# Fitting a nanobody to a mixed surface on a Nudix protein

How does a binder cover a surface where oily side chains lie among charged and polar ones? Burying a leucine can pay well, but burying a charge without a partner is costly. This is the problem posed by our site on a Nudix hydrolase domain-containing protein from Microscillaceae. All structures and binding outcomes here come from computational prediction, with no experimental measurement.

The target sequence: MPPNFRLKAFCLLLRDNQMLLSKHFDKNRNDYFVRPLGGTVEFQERSEDTLRREINEEIGAEIIEPQLVTVMEDIFDYRGEPYHDVVFLYHAKFADASWYQKDDIVCTEMDGAVFPTYWLSLEEIKENGYRLVPDGLEAVLKNTLLS

The starting nanobody: QVQLVESGGGLVQAGDSLRLSCAASGRSPEIVASAWFRQAPGKEREFVAAIQYLDEATYYADSVRGRFTISKDNAKNTVNLRMNSLKSEDTAIYYCAARTTLLKGDLSLPSAYDYWGQGTQVTVSS

Residues are numbered sequentially along each chain, not by an antibody scheme. Substitutions are always in the nanobody, and each mutant is built on and compared with the running best.

## 1. Pro29 to Phe, Lys104 to Pro, Gly105 to Val

In CDR1, Pro29 rests on target Tyr100. In CDR3, Lys104 lies against target Leu146, which Gly105 only grazes.

The mutant is a far better predicted binder and becomes the running best. Phe29 reaches target Arg15, Tyr100 and Gln101, Pro104 settles on target Thr144, and Val105 makes little contact. The nanobody's Arg27 also gains a hydrogen bond to the backbone of target Ala95. The aromatic ring may cover more surface while proline stiffens CDR3, but their contributions cannot be separated.

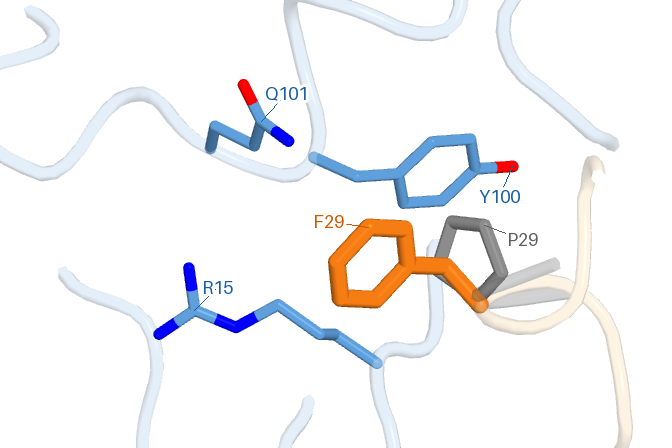
Pro29 to Phe beside target Arg15, Tyr100 and Gln101, with the old side chain gray, the new one orange and target residues blue. Dashes in these pictures mark polar contacts in a single prediction; a bond that most other predictions lack is treated as absent in the text.

## 2. Glu30 to Asp

Glu30, in CDR1, lies against target Lys93 and Tyr100.

Shortening it is predicted to boost binding, and Asp30 is carried forward. It stays against the lysine and now hydrogen-bonds to the tyrosine, while the backbone of nanobody Thr100 gains a bond to target Lys93. The shorter side chain probably positions the same charge more favorably.

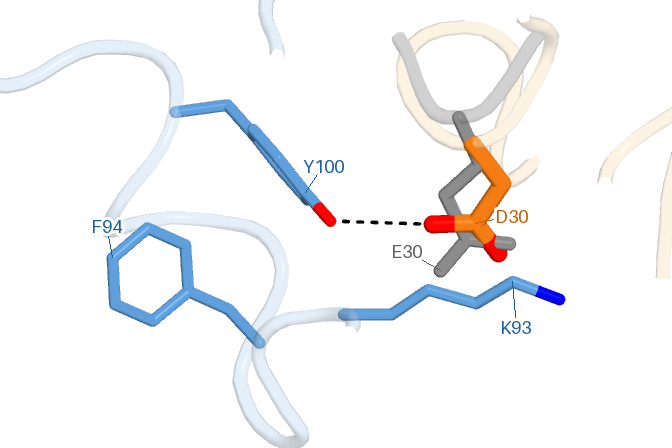
Glu30 to Asp, with target Lys93, Phe94 and Tyr100.

## 3. Tyr53 to Arg, Leu54 to Gln, Leu103 to Glu

In CDR2, Tyr53 contacts target Asp16, and Leu54 sits on target Met19 and Leu141. Leu103, in CDR3, skims target Gln67, Leu68, Val69 and Thr144.

This is a far poorer predicted binder, with no reliable placement on the target. Making these side chains more polar plausibly removes hydrophobic packing, though no single substitution can be blamed.

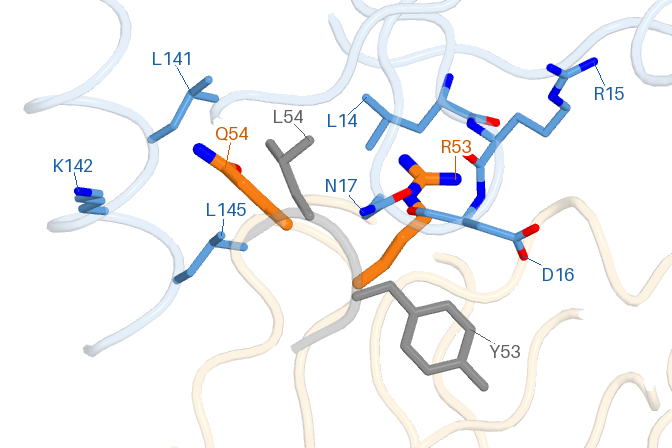
Leu54 to Gln and Tyr53 to Arg, laid onto the earlier pose near target Leu14, Asp16 and Leu141.

## 4. Leu54 to Thr, Pro104 to Asn, Leu107 to Thr

Leu54 contacts target Met19 and Leu141, Pro104 rests on target Thr144, and Leu107 in CDR3 brushes target Leu145.

Together, the substitutions are predicted to diminish binding sharply, and the docking becomes uncertain. Again nonpolar side chains give way to polar ones, and again the group includes Leu54.

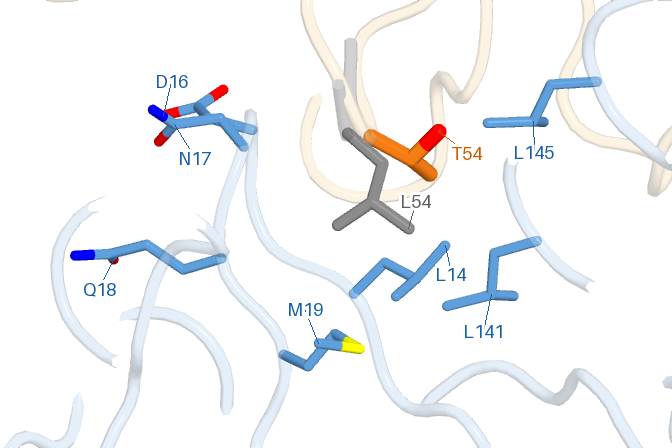
Leu54 to Thr, overlaid on the earlier pose near target Leu14, Met19 and Leu141.

## 5. Asp55 to Leu

Asp55, in CDR2, makes only glancing contact with target Leu122, Lys142 and Leu145.

The leucine version is a better predicted binder and takes over as the running best. Leu55 nestles against target Leu141, Lys142, Leu145 and Leu146. A hydrocarbon side chain likely suits these leucines and the lysine's nonpolar stem better than a carboxylate does. The gain comes even though the nanobody's Gln52, Leu54 and Tyr59 give up some packing and its Glu56 approaches the like-charged target Glu123.

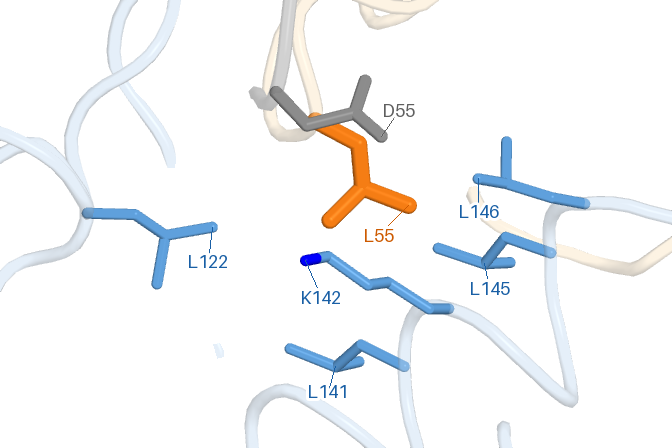
Asp55 to Leu among target Leu122, Leu141, Lys142, Leu145 and Leu146.

## 6. Leu55 to Met

Leu55 now covers target Leu141, Lys142, Leu145 and Leu146.

Methionine leaves predicted binding about level, so leucine stays. Met55 picks up target Leu122 and lets go of Leu145, apparently an even trade between similar hydrophobic contacts.

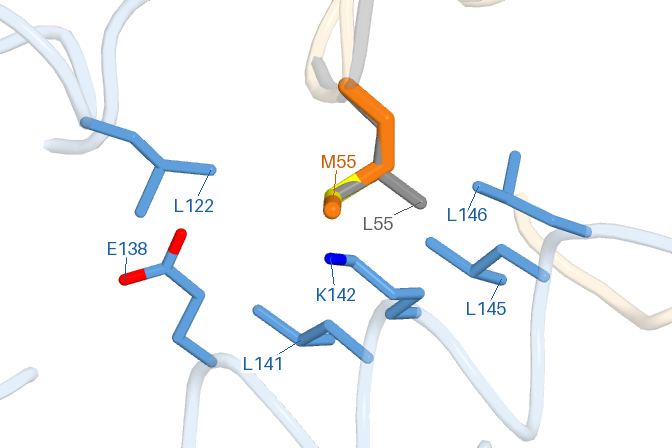
Leu55 to Met, with target Leu122, Leu141, Lys142, Leu145 and Leu146.

## 7. Tyr53 to Ser, Leu55 to Phe, Leu103 to Arg

Tyr53 leans on target Asp16, Leu55 occupies the patch around target Leu141, and Leu103 lightly touches the region around target Val69.

The result is a poorer predicted binder and is set aside. Phe55 keeps the leucine's contacts and adds target Leu122, but Ser53 scarcely reaches the target and Arg103 finds no stable partner. The nanobody's Glu56 also loses its hydrogen bond to target Asn17. These losses may outweigh anything the ring offers.

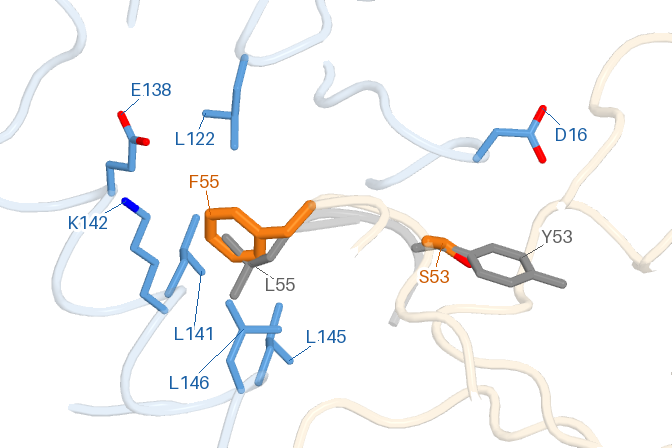
Leu55 to Phe and Tyr53 to Ser, with target Asp16, Leu122, Leu141 and Leu145.

## 8. Gln52 to Met, Leu55 to His, Leu102 to Met

Gln52, in CDR2, grazes target Leu145, which Leu55 contacts directly. Leu102, in CDR3, lies on target Leu14, His91 and Leu145, and its backbone hydrogen-bonds to His91.

This combination is predicted to diminish binding. Met52 gains packing on target Leu145, but His55 retains only target Lys142, and Met102 loses both Leu145 and the backbone bond. Either histidine's polarity or methionine's different shape could be responsible.

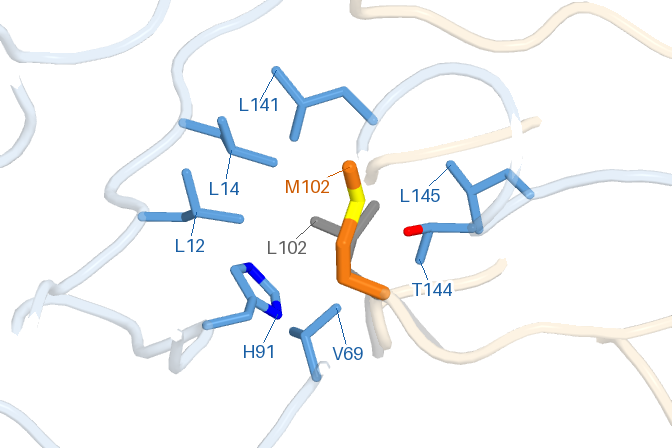
Leu102 to Met near target Leu14, His91 and Leu145.

## 9. Tyr59 to Gln

Tyr59, in CDR2, just brushes target Leu145 and Leu146.

Predicted binding is essentially unchanged, and the running best keeps its tyrosine. Gln59 has no lasting target contact, which suggests that the ring contributes little here.

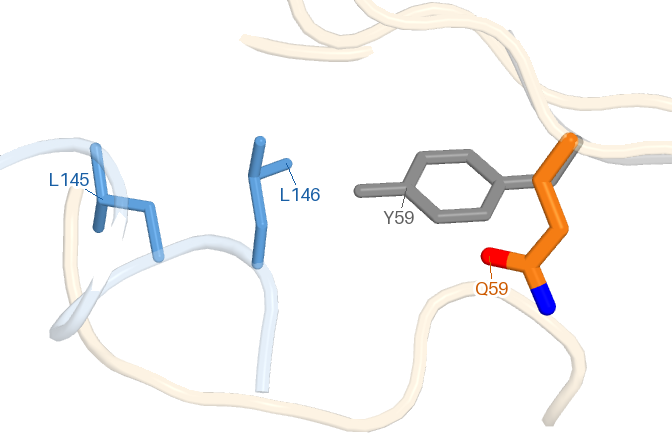
Tyr59 to Gln, with target Leu145 and Leu146.

## 10. Thr100 to Gln

The nanobody's Thr100, in CDR3, hydrogen-bonds to target Lys93 through both backbone and side chain.

Glutamine makes a poorer predicted binder. Those bonds disappear, as does the one between the Leu102 backbone and target His91. Glutamine is polar too, but is probably too long to reproduce threonine's close fit.

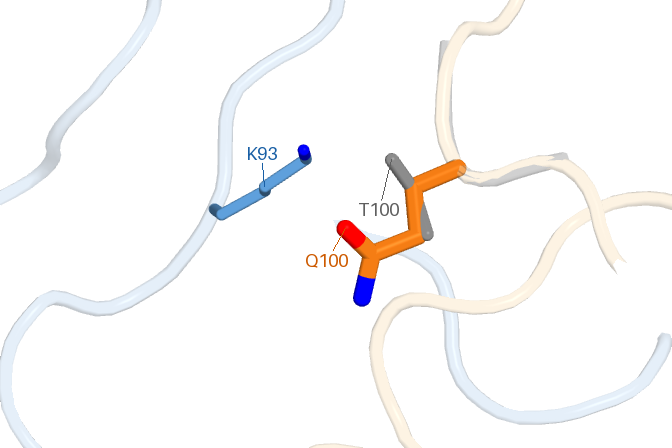
Thr100 to Gln beside target Lys93.

## 11. Leu54 to Glu

In the running best, Leu54 sits against target Leu14 and Met19.

This substitution alone is predicted to diminish binding greatly, leaving no dependable pose. A carboxylate would face nonpolar side chains and lie near target Asp16, so it likely pays for both lost hydration and charge repulsion.

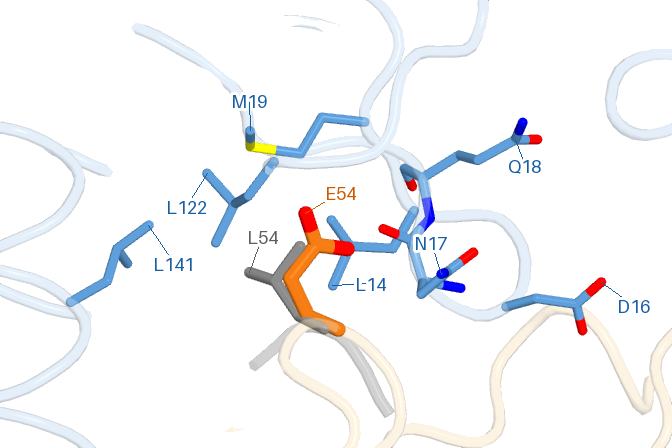
Leu54 to Glu, laid onto the earlier pose near target Leu14, Asp16 and Met19.

## 12. Phe29 to Asp, Leu55 to Phe, Pro104 to Gln

Phe29 spans target Arg15, Asp16 and Tyr100. Leu55 covers the patch around target Leu141, and Pro104 contacts target Thr144.

The mutant is a much poorer predicted binder, and its orientation is unresolved. Because mutant 7 still docks with Phe55, suspicion falls more on the loss of Phe29 or Pro104, although neither is tested alone.

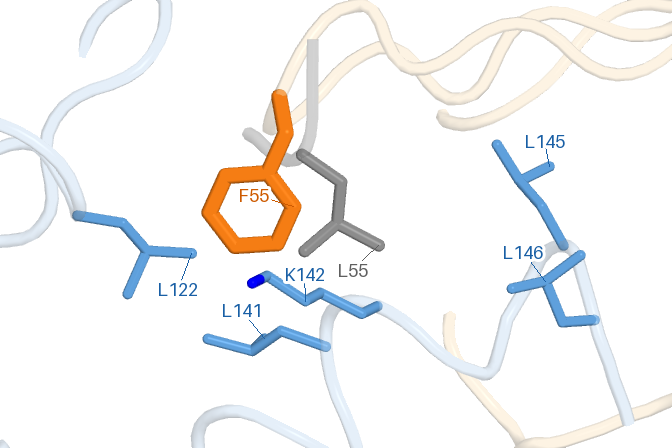
Leu55 to Phe, with target Leu122, Leu141, Lys142, Leu145 and Leu146.

## 13. Thr101 to Val

Thr101, in CDR3, only skims target Gln67 and His91.

The swap makes no real difference to predicted binding and is not kept. Valine has much the same shape and the same faint contacts, so the hydroxyl seems dispensable.

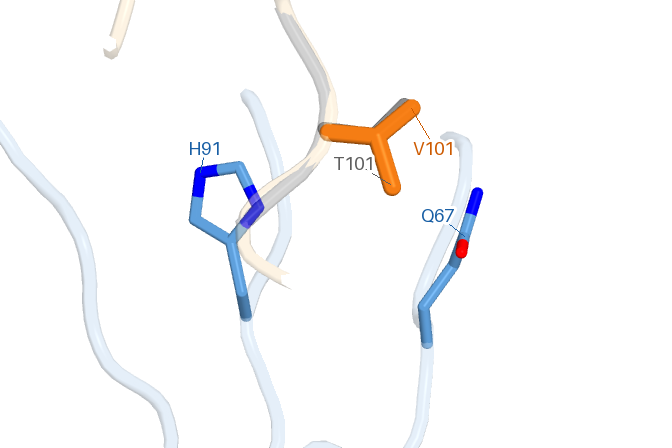
Thr101 to Val near target Gln67 and His91.

## 14. Leu54 to Val

Leu54 bridges target Leu14 and Met19.

With valine, the nanobody is a poorer predicted binder. Val54 holds target Leu14 but no longer reaches Met19, and neighboring Leu55 slips off target Leu145 and Leu146. Set beside the glutamate result, this suggests that nonpolar character preserves the pose while leucine's length improves the fit.

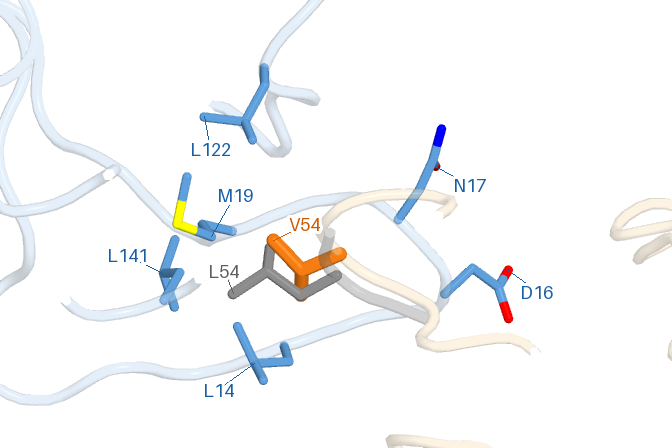
Leu54 to Val, with target Leu14, Met19 and Leu141.

## 15. Leu54 to Ala, Leu55 to Phe, Pro104 to Met

Leu54 rests on target Leu14 and Met19, Leu55 on the patch around target Leu141, and Pro104 on target Thr144.

These substitutions are predicted to diminish binding severely. Phe55 and Met104 maintain their predecessors' contacts, but Ala54 merely grazes target Asp16 and Asn17, and hydrogen bonds to target Asn17 and His91 vanish. A gap at position 54 would fit the valine result, though the other substitutions may share the cost.

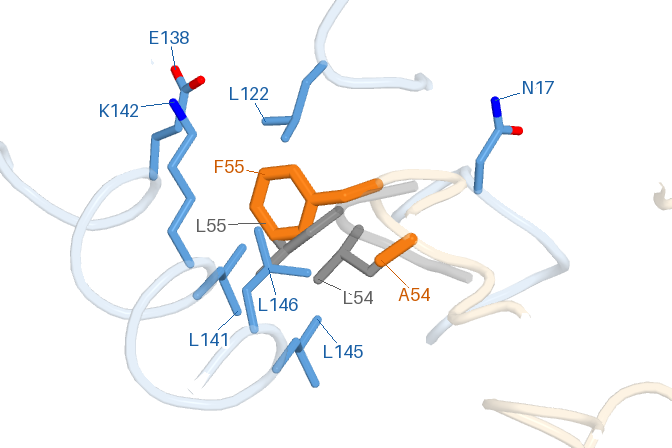
Leu55 to Phe and Leu54 to Ala, with target Asn17, Leu122, Leu141 and Leu145.

## 16. Arg27 to Lys, Val32 to His, Tyr53 to Gln

In CDR1, Arg27 hydrogen-bonds to the backbone of target Phe94 and Ala95, while Val32 brushes target Leu14 and His91. Tyr53 contacts target Asp16.

The mutant is a poorer predicted binder and is dropped. His32 and Gln53 form new hydrogen bonds to target His91 and Asp16 respectively, but Lys27 loses hold of the target and Asp30 loses its bond to target Tyr100. Lysine keeps the charge yet may be unable to replace arginine's broad hydrogen-bonding group.

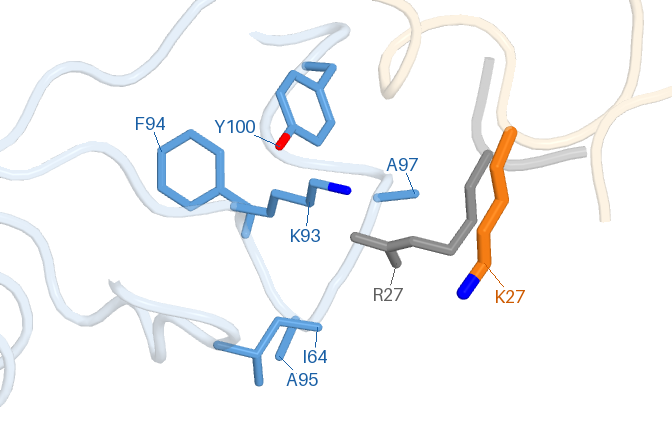
Arg27 to Lys near target Phe94, Ala95 and Tyr100.

## What this target wants

The best design overall is mutant 5, which carries Phe29, Asp30, Leu55, Pro104 and Val105. It is a far better predicted binder than the starting nanobody, with a confidently modelled interface.

Its sequence: QVQLVESGGGLVQAGDSLRLSCAASGRSFDIVASAWFRQAPGKEREFVAAIQYLLEATYYADSVRGRFTISKDNAKNTVNLRMNSLKSEDTAIYYCAARTTLLPVDLSLPSAYDYWGQGTQVTVSS

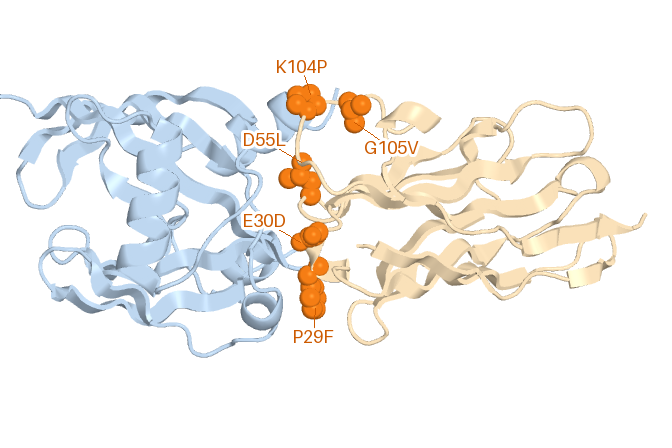
The final complex, with the target pale blue, the nanobody pale orange and side chains that differ from the start as orange spheres.

The predictions favor well-fitted hydrophobic side chains in CDR2: leucine at 54 against target Leu14 and Met19, and leucine or methionine at 55 against the helix around target Leu141. They favor short polar residues beside target Lys93, namely Asp30 and Thr100.

Arg27, Phe29, Leu102 and Pro104 also carry the modelled interface, supplying hydrogen bonds and nonpolar packing, though they are only ever changed in groups. Tyr53 and the framework's Lys72 and Asn74 surround target Asp16, with Lys72 forming a salt bridge. Positions 59 and 101 appear more forgiving.

The predictions argue against placing an acid or a smaller side chain at 54, returning to aspartate at 55, or lengthening Thr100 to glutamine.